The starting design is a 93-residue minibinder that lays two helices against a Nitrosopumilus output domain-containing protein, an archaeal target.

Target sequence: MSEEYRDKVIDAVIDTLRSILGEVTVQALEVFMKMNGTSLYSIYDEPDRVTNLLYVLFKSSARFLDDEIVKEVCLRLGHEYNCKVSLNDIINSIKYKQ

Starting design: RRKARRLLRRLKRDARAHEQNFTEIILRLIEALKELAKEEEEEDEDSEEVEEEEELLENLIKALKENFKKGQKAFNKLMDRLEEKYGDDFDDQ

Modelled complex:
């Protein structure tokens, strides 16, 4: 899989979270992820694990974050935004060309 | 003019919904960090690594609470100023 897509997706995730939540909150979230055995920076390699932690942690508000990240990923990759597609779905689509 | 009022009402509603999601996210993260800190304390209190992790978690919790309070106050001030200036357009009854 292209390194270009991997970095663009990770950057979109991190930049969006920083924009919405602020740097301190993103740092705290990364600490939480690390203590649960993963990282926000692993979102492309293990999207189901990272997104599952977001949903377990934030419940309905995780969907808000998911939607905003998908919008940014679509924007940076030149894809049309589909509000029915989750972050996990779009990353897997990119990786497996679905 | 009527179009501008509808846009302002939508922006107000969207801003409040965003603030509600932000609030839930921060409070849940604080509680999750508190739970992690409590689990660390209970498992191995004599380890220097455990003590360092507990201190990190406590400092992050404090920073989150401080930033949340500042942001909440700033948001409320902004909404109050918008209400004061455009009150009739913002009070959707």
């Amino acid at each position: 899989m292209s390194e270009e897509y991997r970095d663009k997706v990770i950057d979109a995730v991190i930049d969006t979270l920083r924009s919405i939540l602020g740097e301190v909150t993103v740092q705290a979230l990364e600490v939480f992820m690390k203590m649960n055995g993963t990282s926000l920076y692993s979102i492309y390699d293990e999207p189901d694990r990272v997104t599952n932690l977001l949903y377990v942690l934030f419940k309905s508000s995780a969907r808000f974050l998911d939607d905003e990240i998908v919008k940014e990923v679509c924007l940076r990759l030149g894809h049309e935004y589909n509000c029915k597609v989750s972050l996990n779905d779009i990353i897997n689509s990119i990786k497996y060309k679905q | 003019r009527r179009k501008a009022r509808r846009l302002l009402r939508r922006l107000k509603r969207d801003a409040r919904a965003h603030e509600q999601n932000f609030t839930e996210i921060i409070l849940r993260l604080i509680e999750a960090l508190k739970e992690l800190a409590k689990e660390e304390e209970e498992e191995d209190e004599d380890s220097e690594e455990v003590e360092e992790e507990e201190e990190l978690l406590e400092n992050l919790i404090k920073a989150l609470k401080e930033n949340f309070k500042k942001g909440q106050k700033a948001f409320n001030k902004l909404m109050d100023r918008l209400e004061e200036k455009y009150g009739d357009d913002f009070d959707d009854q």

Helix 1 of the binder supplies most of the interface, running from target F64 and S61, past target L21 and F58, to target F32 and M35. Helix 2 lies alongside and covers target V24, T25, A28, V31 and M35. All structures and binding changes here come from computer prediction, with nothing measured at the bench. Each mutant is compared with the template, meaning the best design so far.

The first mutant is L36Q, at a helix 1 leucine that rests against target F32 and M35. Predicted affinity is lower, and the complex has no reliable placement. Glutamine is about as long as leucine, but its polar amide is probably a poor partner for an aromatic ring and a methionine.

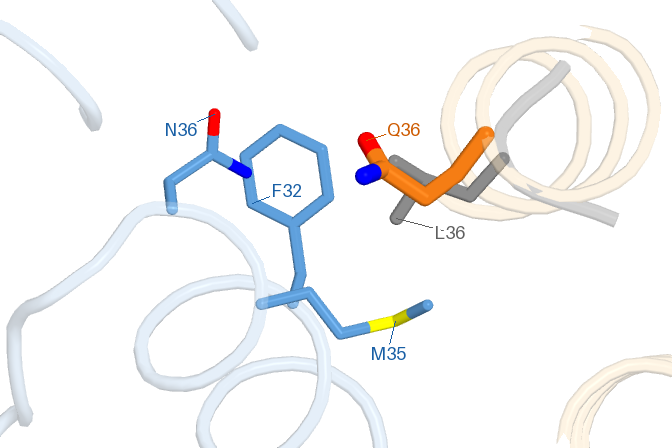
L36Q beside target F32, M35 and N36, with the old side chain in gray, the new one in orange and target residues in blue. Each close-up shows one of several predicted models, with close polar atoms joined by dashes; the text goes by what most predictions agree on, which may be fewer bonds.

L64Q makes the same swap on helix 2, where the leucine covers target V24, T25 and A28. Here predicted affinity is much lower, with no dependable binding mode. The likely cost is burying an amide against small, mostly nonpolar side chains that offer little to replace its hydrogen bonds with water.

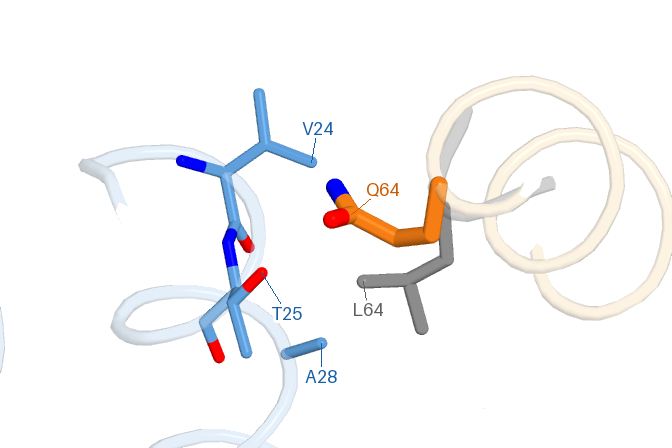
L64Q, overlaid on the template's pose, with target V24, T25 and A28.

Binder L29, midway along the helix 1 contact face, touches target A28, L29 and F58. With L29D, predicted affinity is far lower. The mutant cannot be placed with confidence, presumably because aspartate both shortens the side chain and brings a charge into a greasy hollow.

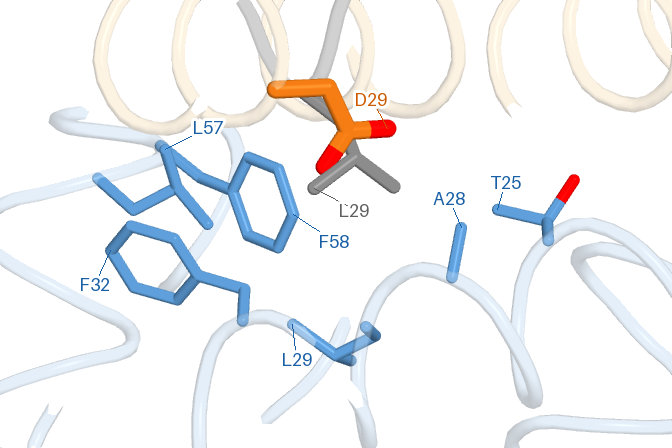
Binder L29D, overlaid on the template's pose, near target A28, L29 and F58.

L56A trims a helix 2 leucine that leans on target V31. The result is lower predicted affinity. Alanine makes no consistent contact, binder E53 loses its hold on target M35, and binder L33 picks up target F32. That new contact apparently does not make up for the smaller side chain.

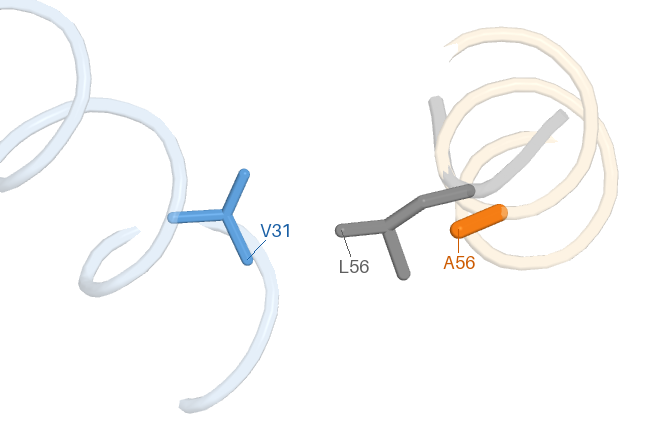
L56A next to target V31.

E24S shortens a helix 1 glutamate lying against target S61. Predicted affinity is essentially unchanged, so the template stays. Serine only grazes target S61, and binder E53 again leaves target M35, which suggests that neither contact contributes much.

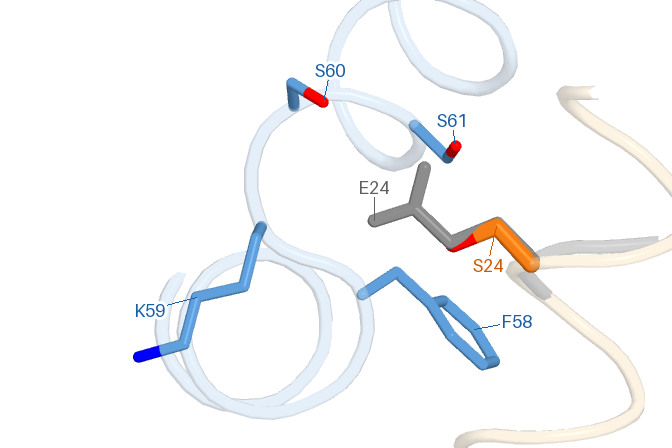
E24S with target F58, K59, S60 and S61.

The next mutant combines L36M and L57E. Both leucines touch target M35, and binder L36 also meets target F32. Predicted affinity is much lower, and the binding mode becomes uncertain. A new charge beside the target methionine looks harsher than a leucine-to-methionine swap, but the two effects cannot be separated.

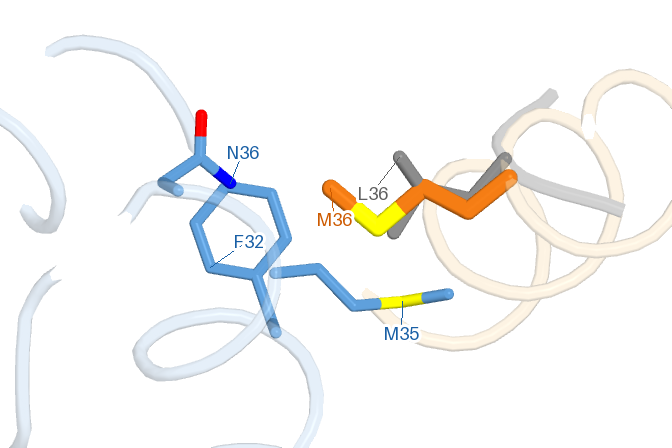
L36M with target F32, M35 and N36.

At one end of the interface, binder H18 sits against target F64. Swapping it to arginine, H18R, gives higher predicted affinity, and this becomes the template. Arginine keeps the ring contact and adds a salt bridge to target E68, while binder E53 slips off target M35. The gain probably comes from a side chain long enough to lie along the ring and still deliver a positive charge to the acid.

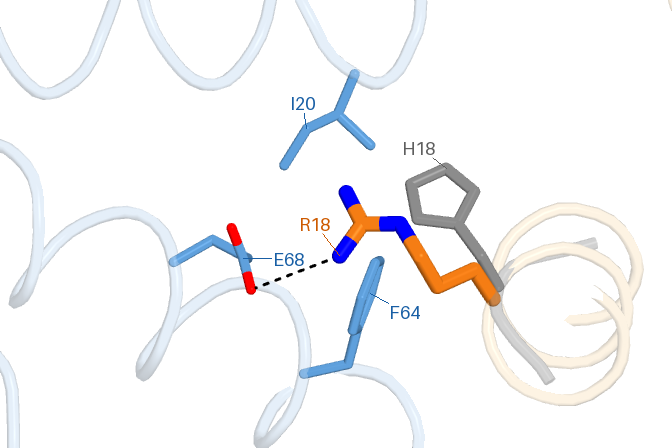
H18R with target I20, F64 and E68.

L33A and E53D together alter two marginal contacts: binder L33 brushes target A28 and F32, and binder E53 brushes target M35. Predicted affinity is far lower, with no trustworthy pose. Such faint contacts do not explain the loss. Perhaps L33 supports the binder's own fold, or aspartate, a poor helix former, unsettles helix 2.

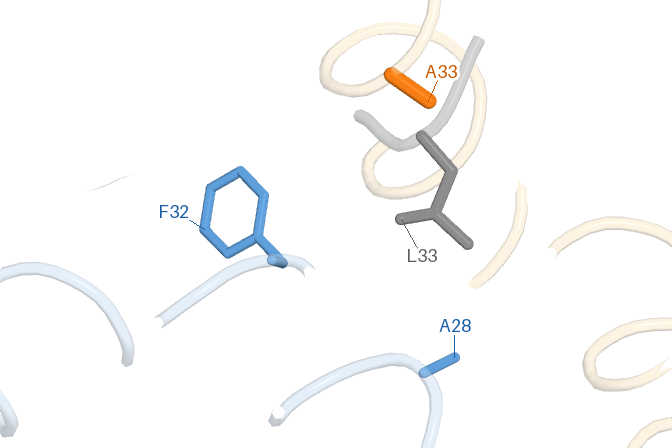
L33A near target A28 and F32.

E24I comes paired with L36A. In the template, binder E24 hydrogen-bonds to target S61, and binder L36 contacts target F32 and M35. This mutant has much lower predicted affinity and no settled placement. Since position 24 tolerated serine, I suspect the missing leucine, although isoleucine could bring problems of its own.

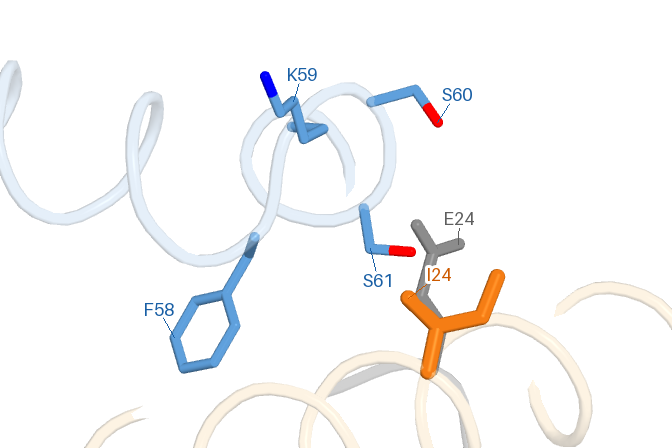
E24I with target F58, K59, S60 and S61.

Next are N21H and L56M, made together. Binder N21 hydrogen-bonds to target S61 and touches target F64, while binder L56 meets target V31. Predicted affinity is higher, and both swaps enter the template. Histidine preserves the asparagine's contacts and fits more closely against target S61, whereas methionine only skims target V31. That points toward the histidine, a ring that can both pack and hydrogen-bond, but neither swap is tested alone.

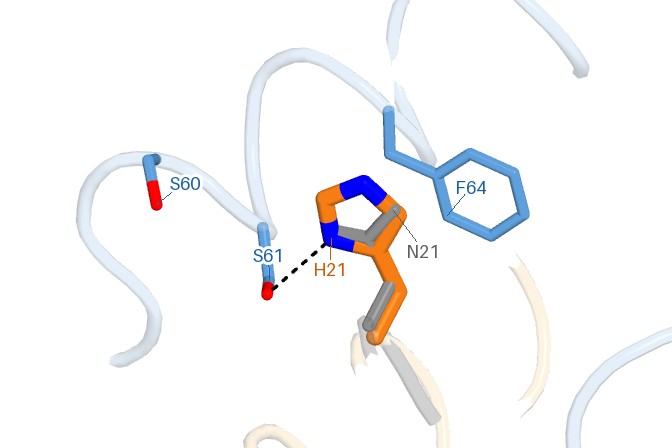
N21H with target S60, S61 and F64.

H21Y and L33I change that histidine, which engages target S61 and F64, and the leucine at the fringe of target A28 and F32. For this pair, predicted affinity is far lower and the pose is unreliable. Tyrosine may be too long to keep the hydrogen bond, or the branched isoleucine may fit badly in the binder's helix.

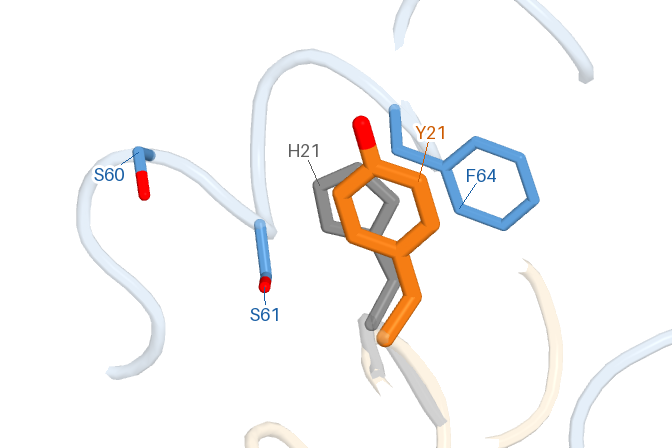
H21Y with target S60, S61 and F64.

In the current template, binder N67 on helix 2 hydrogen-bonds to target T25 and the backbone of target L21. N67Q lengthens it by one carbon and leaves predicted affinity about the same, so it is not kept. Both hydrogen bonds survive, though binder L29 loses touch with target F58. The longer amide seems to do the same job without adding anything.

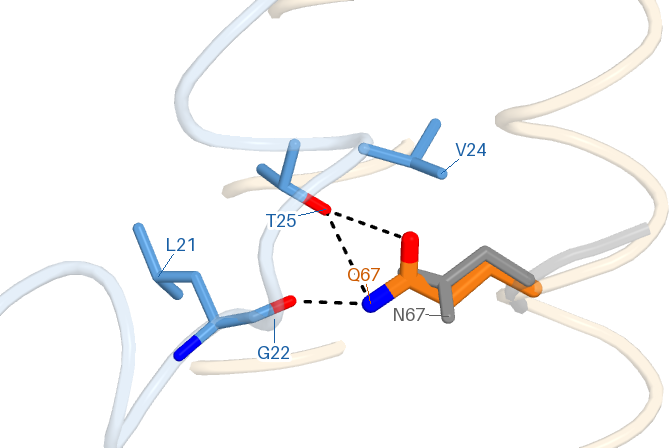
N67Q with target L21, G22, V24 and T25.

I25A cuts back the helix 1 isoleucine nestled among target L21, F58, S61 and L65. On its own, it makes predicted affinity much lower. Alanine reaches only target F58, binder L29 shifts from target F58 to F32, and binder N67 loses its hydrogen bond to target T25. Emptying this pocket appears to disturb the seating of both helices.

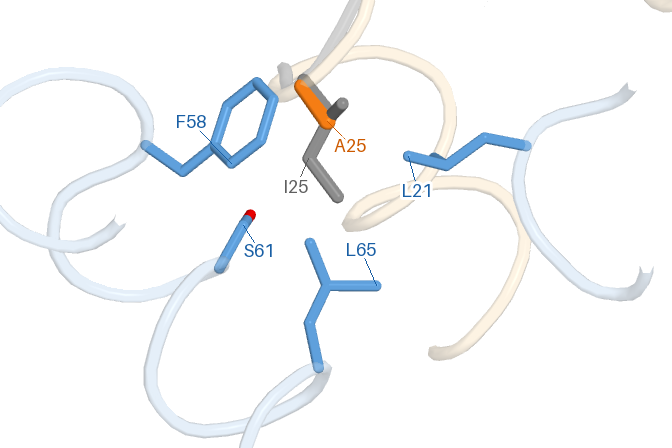
I25A among target L21, F58, S61 and L65.

Another mutant joins L29M, at the leucine touching target A28, L29 and F58, with L33E, at the one skimming target A28 and F32. Predicted affinity ends up far lower, without a credible pose. Glutamate puts a charge beside a nonpolar patch, and methionine may fill the hollow less snugly, so either could be responsible.

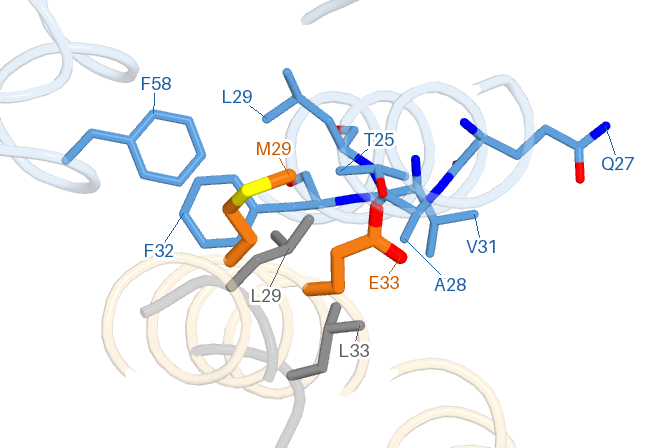
Binder L29M and L33E, overlaid on the template's pose, near target A28, L29, F32 and F58.

R18E and R28K replace two helix 1 arginines. Binder R18 contacts target F64 and pairs with target E68, and binder R28 lies along target F58 and K59. Lower predicted affinity follows. Glutamate still touches target F64 but forfeits the salt bridge, and lysine keeps only target F58. Setting an acid near target E68 is a plausible cause, consistent with H18R, though the lysine may share the blame.

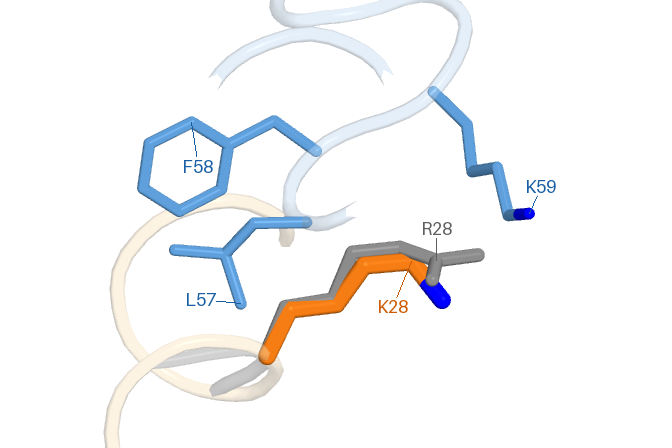
R28K with target L57, F58 and K59.

E40D and L57Q act on binder residues that contact target M35, one from each helix. Together they give much lower predicted affinity. Neither new side chain holds a stable contact, binder L36 loses target F32, and binder N67 no longer bonds to target T25. Uncovering the methionine seems to loosen the interface well beyond this end.

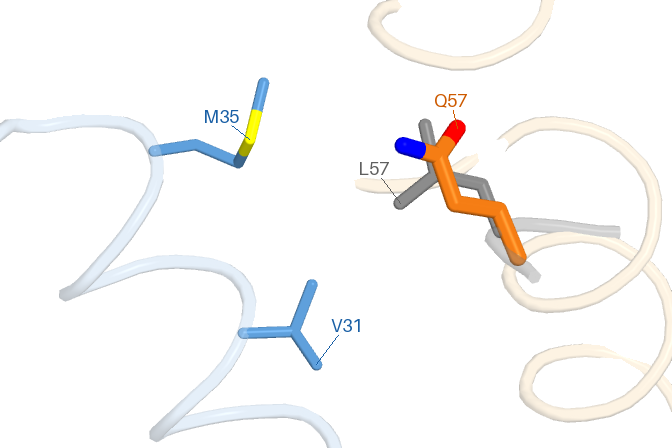
L57Q with target V31 and M35.

N67W puts a large ring in place of the asparagine that bonds to target T25 and the backbone of target L21. Predicted affinity is higher, making this the new template. Tryptophan is modelled with both hydrogen bonds intact, and it also lies against target L21 and G22. Since glutamine made no difference, the added ring surface is the likely benefit, with the target glycine leaving room for it.

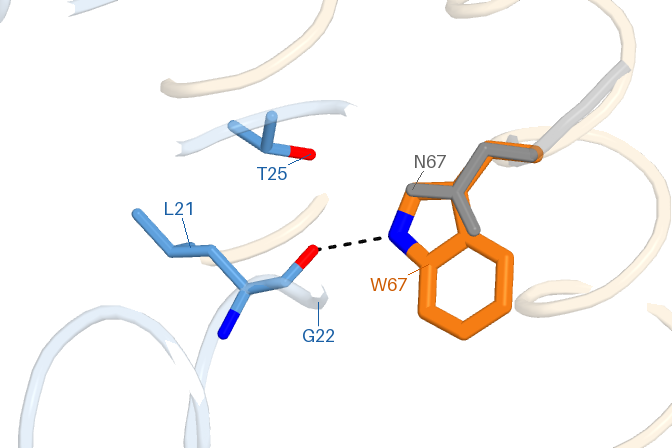
N67W with target L21, G22 and T25.

I26K and L36H replace the binder isoleucine touching target T25 and the leucine touching target F32 and M35. With both swaps, predicted affinity is far lower and no convincing pose emerges. Each puts a more polar group at a nonpolar contact, which probably hurts, but their shares are unknown.

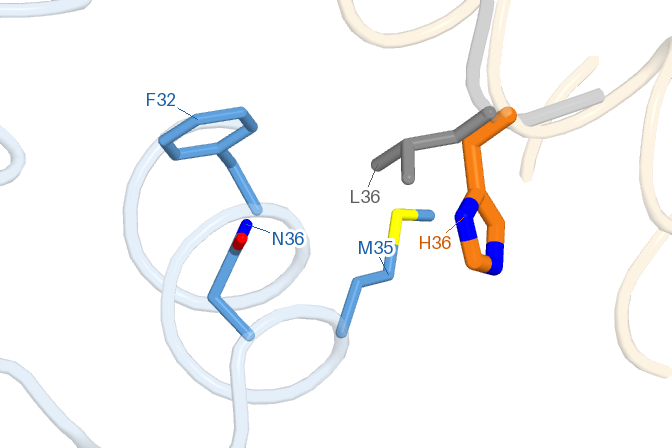
L36H with target F32, M35 and N36.

The best design overall carries H18R, N21H, L56M and N67W. Its predicted affinity is much higher than that of the starting design, and its interface is modelled with confidence.

Final design: RRKARRLLRRLKRDARAREQHFTEIILRLIEALKELAKEEEEEDEDSEEVEEEEEMLENLIKALKEWFKKGQKAFNKLMDRLEEKYGDDFDDQ

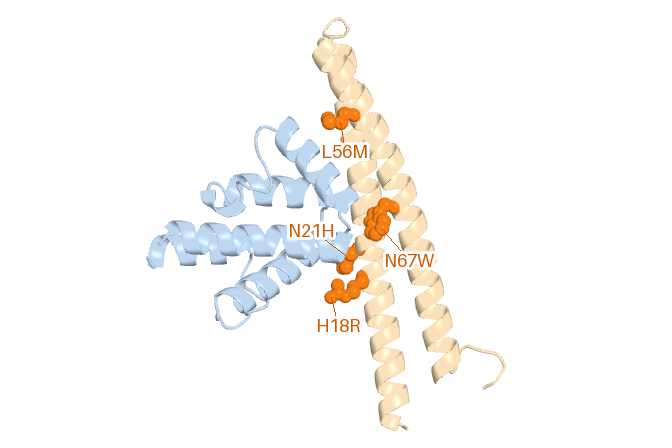
The final complex, with the target in pale blue, the binder in pale orange and side chains that differ from the start as orange spheres.

For this target, the predictions favor a continuous nonpolar core. That means binder I25 filling the pocket around target L21, F58 and L65, binder L29 and L64 covering the surface around target A28, and binder L36 against target F32 and M35. Leucines at binder positions 33 and 57 also look worth keeping, though they were only changed in pairs. Binder position 56 does better with leucine than alanine and accepts methionine alongside N21H.

At the rim, the predictions favor side chains that combine packing with a polar interaction: arginine at binder position 18 for target F64 and E68, tryptophan at 67 for target L21, G22 and T25, and probably histidine at 21 for target S61. Binder position 24 can be as small as serine. Avoid shrinking the core side chains, putting amides or charges among them and, more tentatively, placing an acid opposite target E68.